Substitutions in a nanobody against an alphaproteobacterial HdeA/HdeB family protein

Target, the HdeA/HdeB family protein: MYRYAFIAMLAASPLAAAETKEQSCQYQSDVVAAIQQARLDRVKERDVPAAVAATNPTWPASYNNAIPLIAPWVYQQKMGDIRNKDLSEAWLELCLKQ

Starting binder, a VHH nanobody: EVQLLESGGGLVQPGGSLRLSCAASGRSISGYIMAWFRQAPGKERELVSEIMTSSFTNYADSVKGRFTISRDNSKNTLYLQMNSLKPEDTAVYYCNAKNLVNFFGRSYWGQGTLVTVSS

Computed backbone of the complex, before any changes:
């Protein structure tokens, strides 16, 4: 039976995590910021993935897979909060605490 | 991994108050978006309130001004203070934690606590 000590690196999880936690959280918060901006621009929720992609983002393309998961949450917030609060800053803070 | 256990539900008269607690175990909730949902008989589960940070909270219109969500990360506990309760608030209330690190939108749910508002 192989120990995962070596592989476990483990192939299993974190190869996507070649980035540091800080880098990952920053990329996630940038995705959130782009979605928040799309909502400020009145982009319909179903069009958000294409609209964000059209901005030619600098984050690794795998982070685009999170857009359809995060966008519904951003779009259920009150518009006053979208105009007046920085979701990406709050996301970054929570991500770093995980 | 994260277990959520709600408490504080019960029978209360209209106009009364209850405070729900959600004790988390297994992991700290400090990095999670926490929420309360409720499900009345025959209805779909609906968001009642959510908290990202102490200054970023959301409420369903039907509970705004009557319910207050809060979290105490040092006690690993989420709260819902419910005031001016109405029969329409009768439901099973569920605690929910959204995992930010996992982009798949995975949620953790408690088993629920029943709130009945009846004269």
């Amino acid at each position: 039976m192989y120990r995962y000590a070596f592989i476990a690196m483990l192939a299993a999880s974190p190869l996507a995590a070649a980035e540091t936690k800080e880098q990952s959280c920053q990329y996630q918060s940038d995705v959130v910021a782009a979605i928040q901006q799309a909502r400020l621009d009145r982009v319909k929720e179903r069009d958000v993935p294409a609209a964000v992609a059209a901005t030619n983002p600098t984050w690794p393309a795998s982070y685009n897979n999170a857009i359809p998961l995060i966008a519904p949450w951003v779009y259920q917030q009150k518009m006053g909060d979208i105009r007046n609060k920085d979701l990406s800053e709050a996301w970054l803070e929570l991500c770093l605490k995980q | 991994e994260v277990q959520l256990l709600e408490s504080g539900g019960g029978l209360v008269q209209p106009g009364g108050s209850l405070r729900l607690s959600c004790a988390a175990s297994g992991r700290s909730i400090s990095g999670y978006i926490m929420a309360w949902f409720r499900q009345a008989p025959g209805k779909e589960r609906e968001l009642v309130s959510e908290i990202m940070t102490s200054s970023f909270t959301n409420y369903a219109d039907s509970v705004k001004g009557r319910f207050t969500i809060s979290r105490d990360n040092s006690k690993n506990t989420l709260y819902l203070q419910m005031n001016s309760l109405k029969p329409e608030d009768t439901a099973v209330y569920y605690c929910n934690a959204k995992n930010l690190v996992n982009f798949f939108g995975r949620s953790y749910w408690g088993q629920g606590t029943l709130v009945t508002v009846s004269s």

The site was a largely helical surface around target Trp73, Trp91 and Leu94, covered by binder Ile33 (CDR1), Met52 (CDR2) and Leu100 (CDR3). Binder Phe103 and Phe104 extended the contact toward target Ala66 and Leu69, while polar side chains met target Gln77 and Lys78 in a loop. Numbering is sequential along each chain and follows no antibody scheme.

Nothing was measured at the bench: every structure and outcome was computed. Each variant was built on the best design so far, called the reference, and compared with it.

1. Asn58→Glu was predicted to bind worse. In the reference, this CDR2 asparagine hydrogen-bonded to target Gln77. Glutamate is longer, charged and unable to donate a hydrogen bond, so it may have fitted this polar edge poorly, but the variant had no reliable pose in which to check.

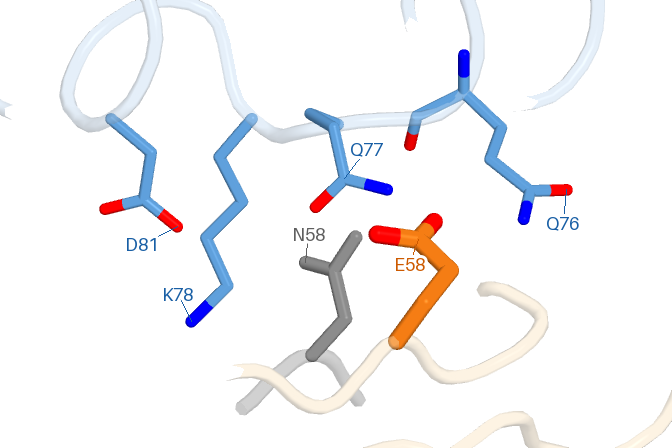
Asn58→Glu, with the old side chain in gray, the new one in orange, and target Gln76, Gln77, Lys78 and Asp81 in blue. Each close-up shows one of several predicted models, with close polar atoms joined by dashes; the text counts only contacts that most of the models share.

2. In the mutant carrying Thr53→Ser and Leu100→Pro, modelled binding was greatly diminished. Thr53 in CDR2 had only grazed target Ala90 and Glu93, whereas Leu100 had rested against target Trp91 and Leu94. The variant could not be placed with confidence. Proline could have removed that hydrophobic contact and distorted CDR3, although the substitutions were not tested apart.

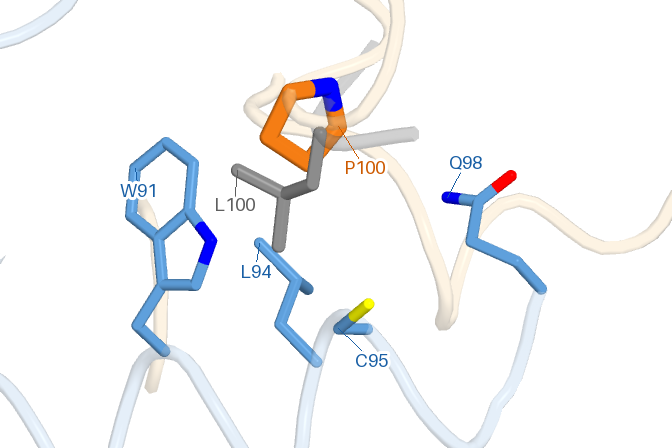
Leu100→Pro beside target Trp91, Leu94, Cys95 and Gln98.

3. The Glu50→Leu variant's affinity was estimated to be lower than that of the reference. Glu50 in CDR2 had hydrogen-bonded to target Trp73 and Gln77, which a leucine side chain cannot do. Loss of those bonds was the likely cause, though no dependable pose emerged.

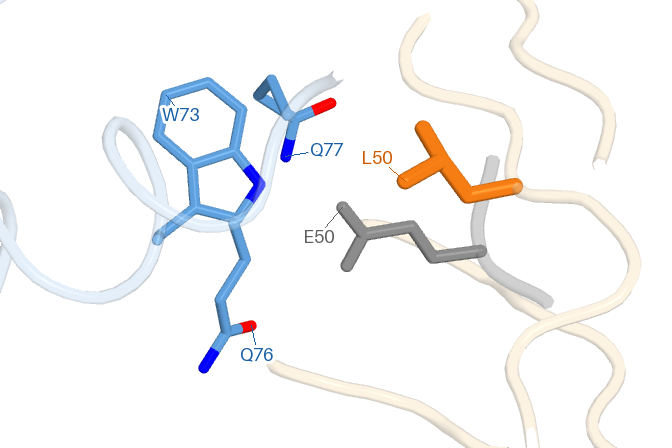
Glu50→Leu with target Trp73, Gln76 and Gln77.

4. Giving the binder Glu50→Met and Gly105→Val resulted in a predicted loss of binding. Methionine, like leucine, lacks the carboxylate that had engaged target Trp73 and Gln77. Gly105 in CDR3 had no consistent target contact, but valine might have restricted the loop. The pose was uncertain, and either substitution could have contributed.

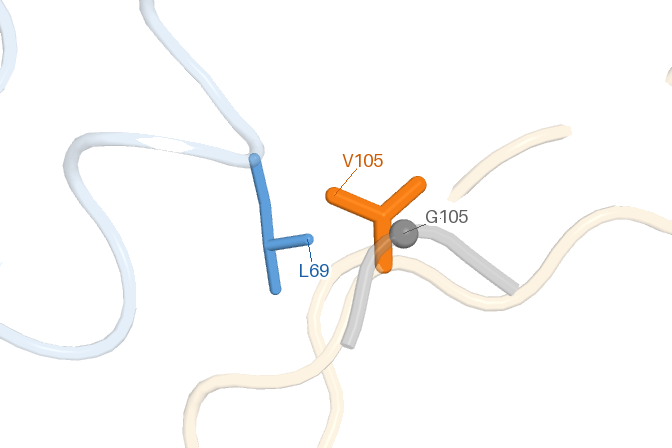
Gly105→Val near target Leu69, with the variant laid onto the earlier design's pose.

5. The variant with Ile33→Leu and Ser55→Asp was computed to be strongly destabilizing for binding. Ile33 had leaned on target Trp73, and Ser55 in CDR2 had made a backbone hydrogen bond to target Lys85. Altered branching beside the tryptophan or the added negative charge could have been responsible. Without a trustworthy pose, the cause stayed open.

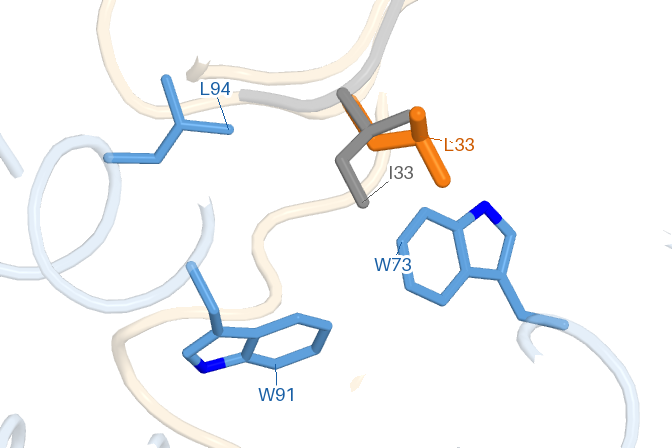
Ile33→Leu with target Trp73, Trp91 and Leu94, the variant superimposed on the earlier design's pose.

6. For Tyr32→Asp with Thr53→Ser, the predicted change in binding was a large increase, and this variant became the reference. Direct contacts explained little: Asp32 in CDR1 skimmed target Leu94 and Gln98 as the tyrosine had, and Ser53 kept only a faint contact with target Glu93. Elsewhere, binder Leu100 gained target Cys95, Phe103 exchanged target Tyr63 for Leu69 and Ile70, and Val101 loosened from target Gln98. The benefit may have come from this resettling of CDR3, and neither substitution could be credited alone. The presence of Ser53 here made proline the likelier problem in variant 2.

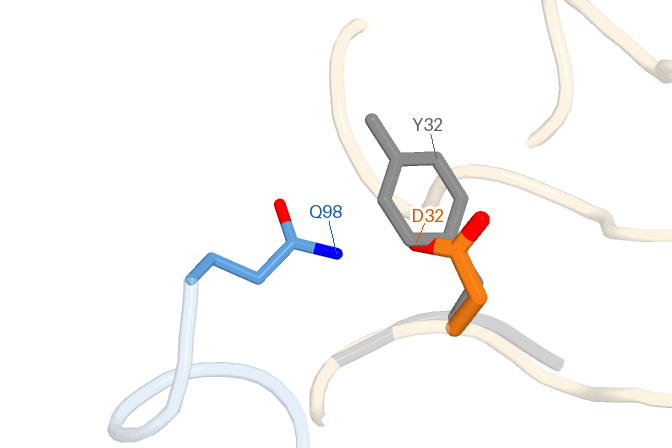
Tyr32→Asp next to target Gln98.

7. Met52→Phe was called far worse in the prediction. The methionine had nestled among target Trp73, Ala90, Trp91 and Leu94, at the center of the hydrophobic patch. No convincing pose was found with phenylalanine. A rigid ring probably could not follow a surface that suited a slender, flexible chain.

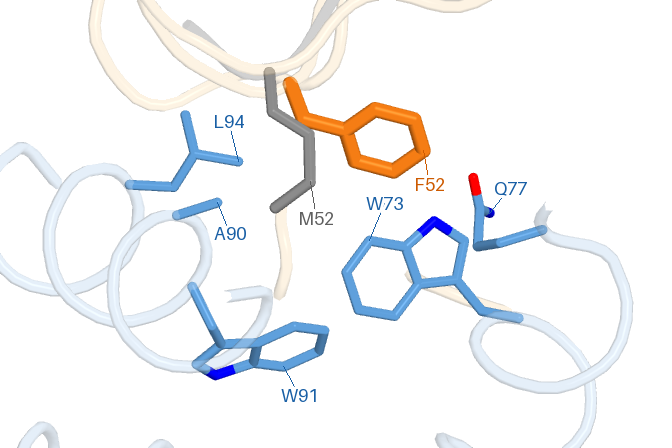
Met52→Phe among target Trp73, Ala90, Trp91 and Leu94.

8. In the Asn58→Ser mutant, computed binding was enhanced, and the substitution was carried forward. By this stage Asn58 only brushed target Gln77, and serine made a similarly light contact with target Asp81. These contacts did not explain the gain. A small neutral residue may simply sit more easily near that aspartate than the glutamate of variant 1.

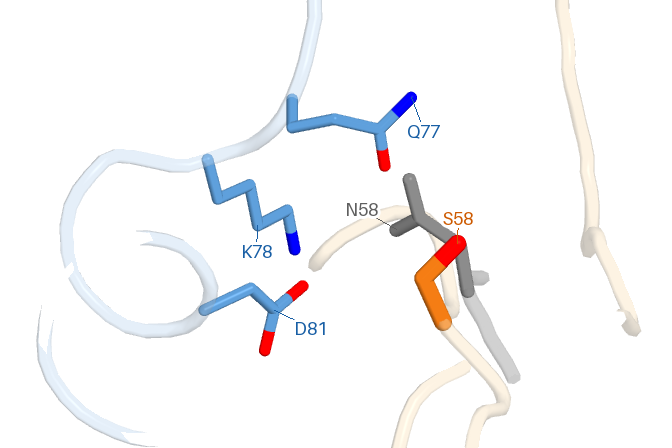
Asn58→Ser with target Gln77, Lys78 and Asp81.

9. The Phe103→Leu variant's affinity was estimated to be far below that of the reference. The CDR3 ring had spanned target Gln28, Ala66, Leu69, Ile70 and Trp91, and leucine no longer reached Gln28 or Ala66. Binder Phe104 also came away from target Trp73 and Trp91, although Val101 regained target Gln98. The position appeared to need the breadth of a ring as well as hydrophobicity.

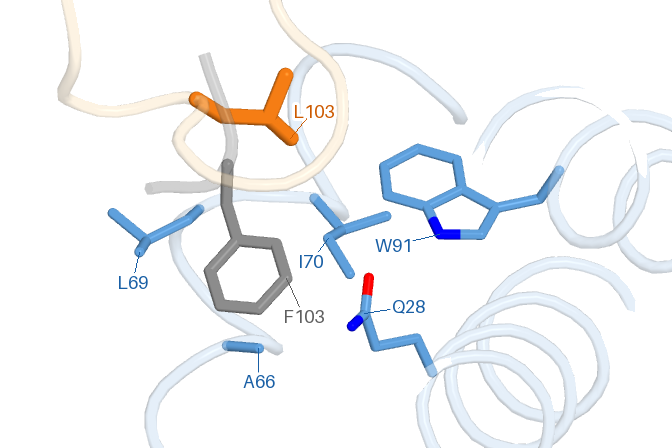
Phe103→Leu with target Gln28, Ala66, Leu69, Ile70 and Trp91.

10. When the binder took on Ile33→Val and Phe104→Ile, the result was a large loss of modelled binding. Ile33 had been seated on target Trp73, but valine only grazed Trp73 and Leu94. Phe104 had lain against target Trp73 and Trp91, while isoleucine scarcely reached Leu69. Binder Leu100 moved from target Leu94 to Trp73, and added packing by binder Met52 and Val101 did not compensate. Shortening residue 33 plausibly mattered, but its effect was not isolated.

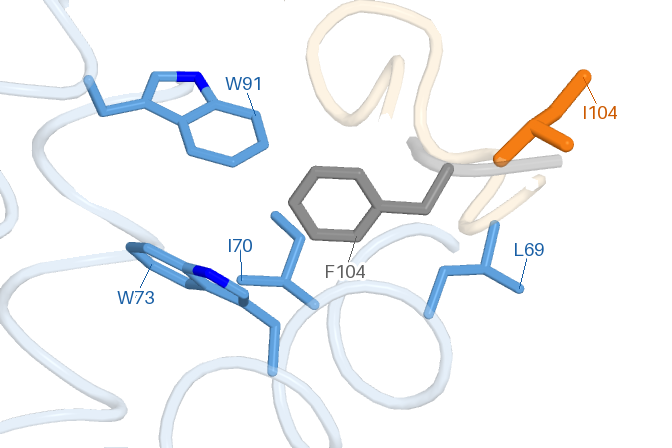
Phe104→Ile near target Leu69, Ile70, Trp73 and Trp91.

11. The variant with Val101→Leu and Phe104→Ser, both in CDR3, was predicted to be stabilizing for binding and became the reference. Valine had made only glancing contact with target Gln98, whereas leucine lay against Trp91, Leu94, Cys95 and Gln98. Ser104 gave up the target tryptophans and merely brushed Leu69. The pose shifted: binder Ser30 hydrogen-bonded to the target Lys97 backbone, Ser53 bonded to target Glu93, and Met52 gained target Trp91. In exchange, binder Gly31 lost its bond to target Gln98, Leu100 left target Leu94, and Phe103 left target Gln28. The new contacts apparently outweighed the lost ones, though the gain belonged to the pair.

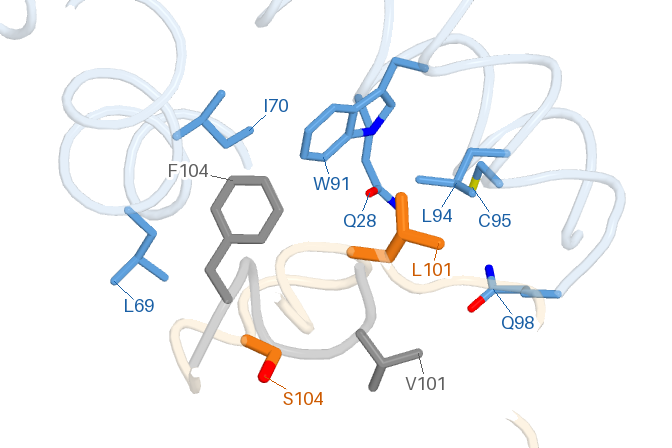
Val101→Leu and Phe104→Ser with target Leu69, Trp91, Leu94, Cys95 and Gln98.

12. For Asn102→Gly, the computed change in binding was a large decrease. This CDR3 asparagine had hydrogen-bonded to target Gln28 and Gln98, with a backbone bond to Gln28 as well. Glycine held no lasting contact. New contacts from binder CDR2 to target Trp73 and Glu93 did not compensate, suggesting that the amide was an important anchor.

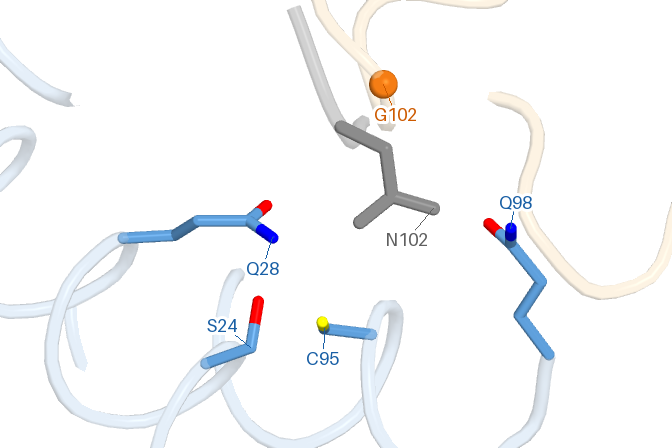
Asn102→Gly with target Ser24, Gln28, Cys95 and Gln98.

13. Ser30→Phe was predicted to bind far worse. The CDR1 serine's hydrogen bond to the target Lys97 backbone gave way to a ring lying against that lysine. Binder Glu50 gained packing with target Trp73, and Ser53 and Ser54 gained contacts with target Glu93. Even so, nonpolar bulk seemed a poor replacement for a hydroxyl at this rim.

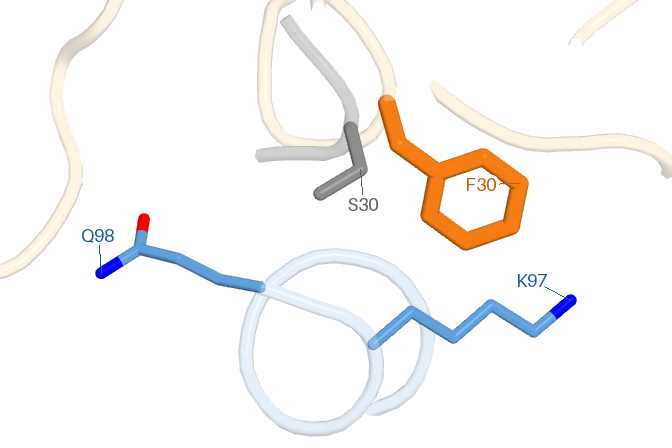
Ser30→Phe beside target Lys97 and Gln98.

14. In the mutant combining Gly31→Tyr and Met52→Phe, expected binding was sharply diminished. Gly31 in CDR1 had lightly touched target Leu94 and Gln98, and Met52 had filled the central patch. The model could not settle on a pose. Phe52 had already been damaging alone in variant 7, so little could be concluded about the tyrosine.

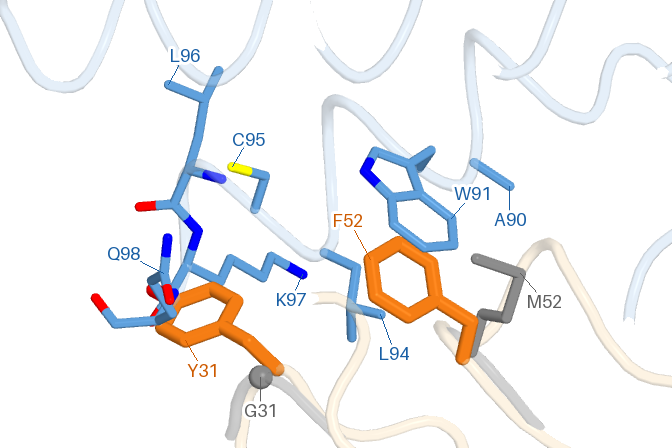
Met52→Phe and Gly31→Tyr with target Ala90, Trp91, Leu94 and Gln98, the variant laid onto the earlier design's pose.

15. With Ile33→Leu and Tyr59→Asn, affinity was estimated to be much lower than that of the reference. Leu33 still met target Trp73, and Asn59 in CDR2 kept the backbone hydrogen bond to target Lys78, so local contacts gave no explanation. The pose moved, however, drawing binder Leu100 off target Trp73 and Leu101 off target Trp91 and Leu94. These losses may have outweighed new contacts made by binder Gly31, Leu100 and Phe103. As in variant 5, Leu33 was suspect but not isolated.

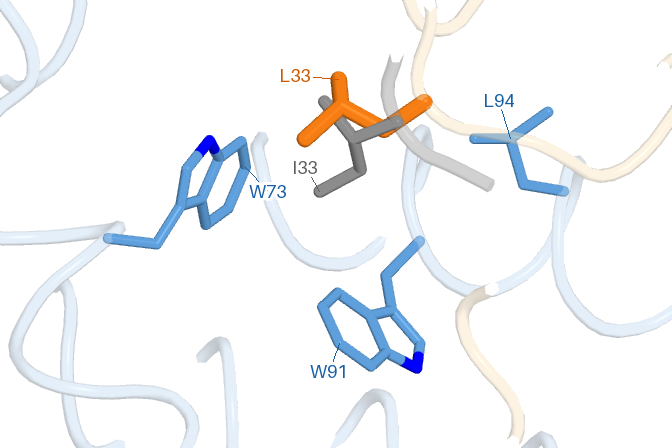
Ile33→Leu beside target Trp73, Trp91 and Leu94.

16. Introducing Met52→Ile and Asn102→Asp led to a large predicted loss of binding. The branched isoleucine kept target Trp73, Ala90 and Leu94 but missed Trp91. Aspartate, which lacks the amide donor, retained none of the asparagine's bonds to target Gln28 and Gln98. In the shifted pose, binder Gly31 and Asn99 bonded to target Gln98, while Leu101 lost target Leu94 and Phe103 lost target Tyr63. Either substitution could have driven the decline.

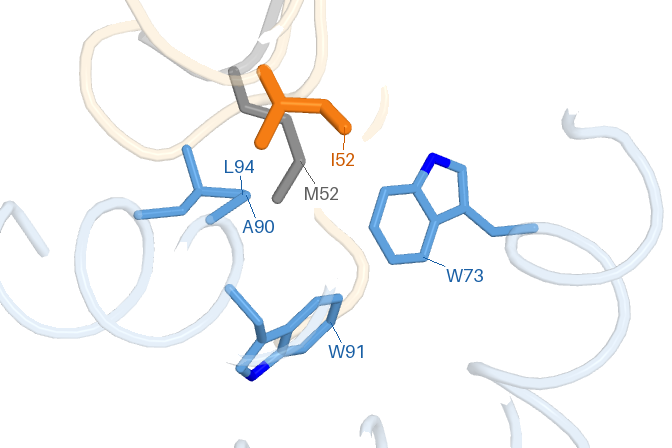
Met52→Ile among target Trp73, Ala90, Trp91 and Leu94.

17. The variant with Gly31→Arg and Phe103→Leu was modelled as strongly destabilizing for binding. Where glycine had hardly touched the target, arginine hydrogen-bonded to the backbone of Cys95 and Lys97 and lay along Lys97 and Gln98. Residue 103, however, left target Tyr63 and Ala66 for Trp91, while binder Leu100 lost target Trp73 and Leu101 lost target Trp91. The result agreed with the cost of removing the ring in variant 9, though arginine may also have contributed.

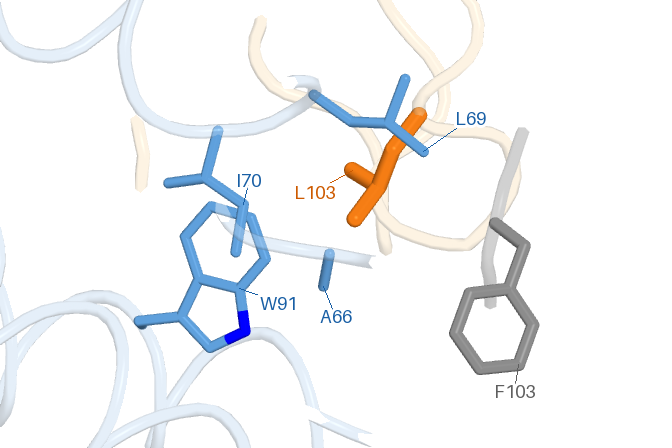
Phe103→Leu with target Ala66, Leu69, Ile70 and Trp91, the old binder laid onto the new pose.

The best design overall was variant 11, carrying Tyr32→Asp, Thr53→Ser, Asn58→Ser, Val101→Leu and Phe104→Ser. It was predicted to bind far better than the starting nanobody, and its interface was modelled with confidence.

Final sequence: EVQLLESGGGLVQPGGSLRLSCAASGRSISGDIMAWFRQAPGKERELVSEIMSSSFTSYADSVKGRFTISRDNSKNTLYLQMNSLKPEDTAVYYCNAKNLLNFSGRSYWGQGTLVTVSS

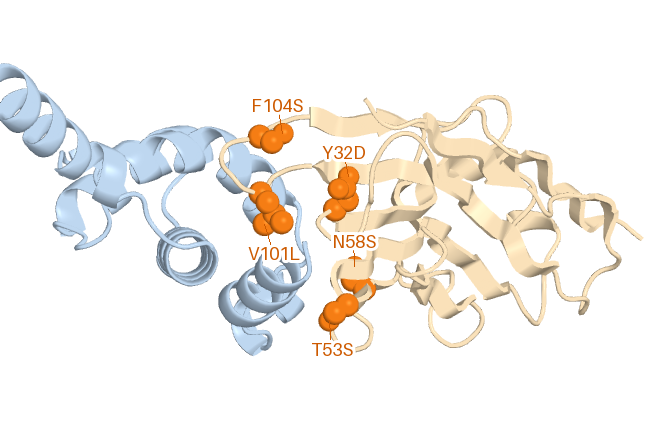
The whole final complex, with the target in pale blue, the binder in pale orange and the side chains that differ from the start as orange spheres.

The predictions favored a binder that covered target Trp73, Trp91 and Leu94 with closely fitting, nonaromatic hydrophobic side chains: isoleucine at 33, flexible methionine at 52, and leucines at 100 and 101. They favored an aromatic ring at binder 103, against target Tyr63 and Ala66, whereas the ring at 104 was dispensable when Leu101 came with its removal.

Around that core they favored polar anchors: binder Glu50 to target Trp73 and Gln77, Asn102 to target Gln28 and Gln98, and Ser30 to the target Lys97 backbone. Serine suited binder 58, and Asp32 with Ser53 helped as a pair. Binder Phe56, against target Lys85, Leu87 and Ala90, and the salt bridge from framework Asp61 to target Lys78 also formed part of the interface but were never varied.

The predictions argued most directly against phenylalanine at binder 30 or 52, glutamate at 58, leucine at 103, and removal of the hydrogen-bonding groups at 50 or 102. Proline at 100 and replacements for Ile33 also looked unfavorable, though only in paired substitutions.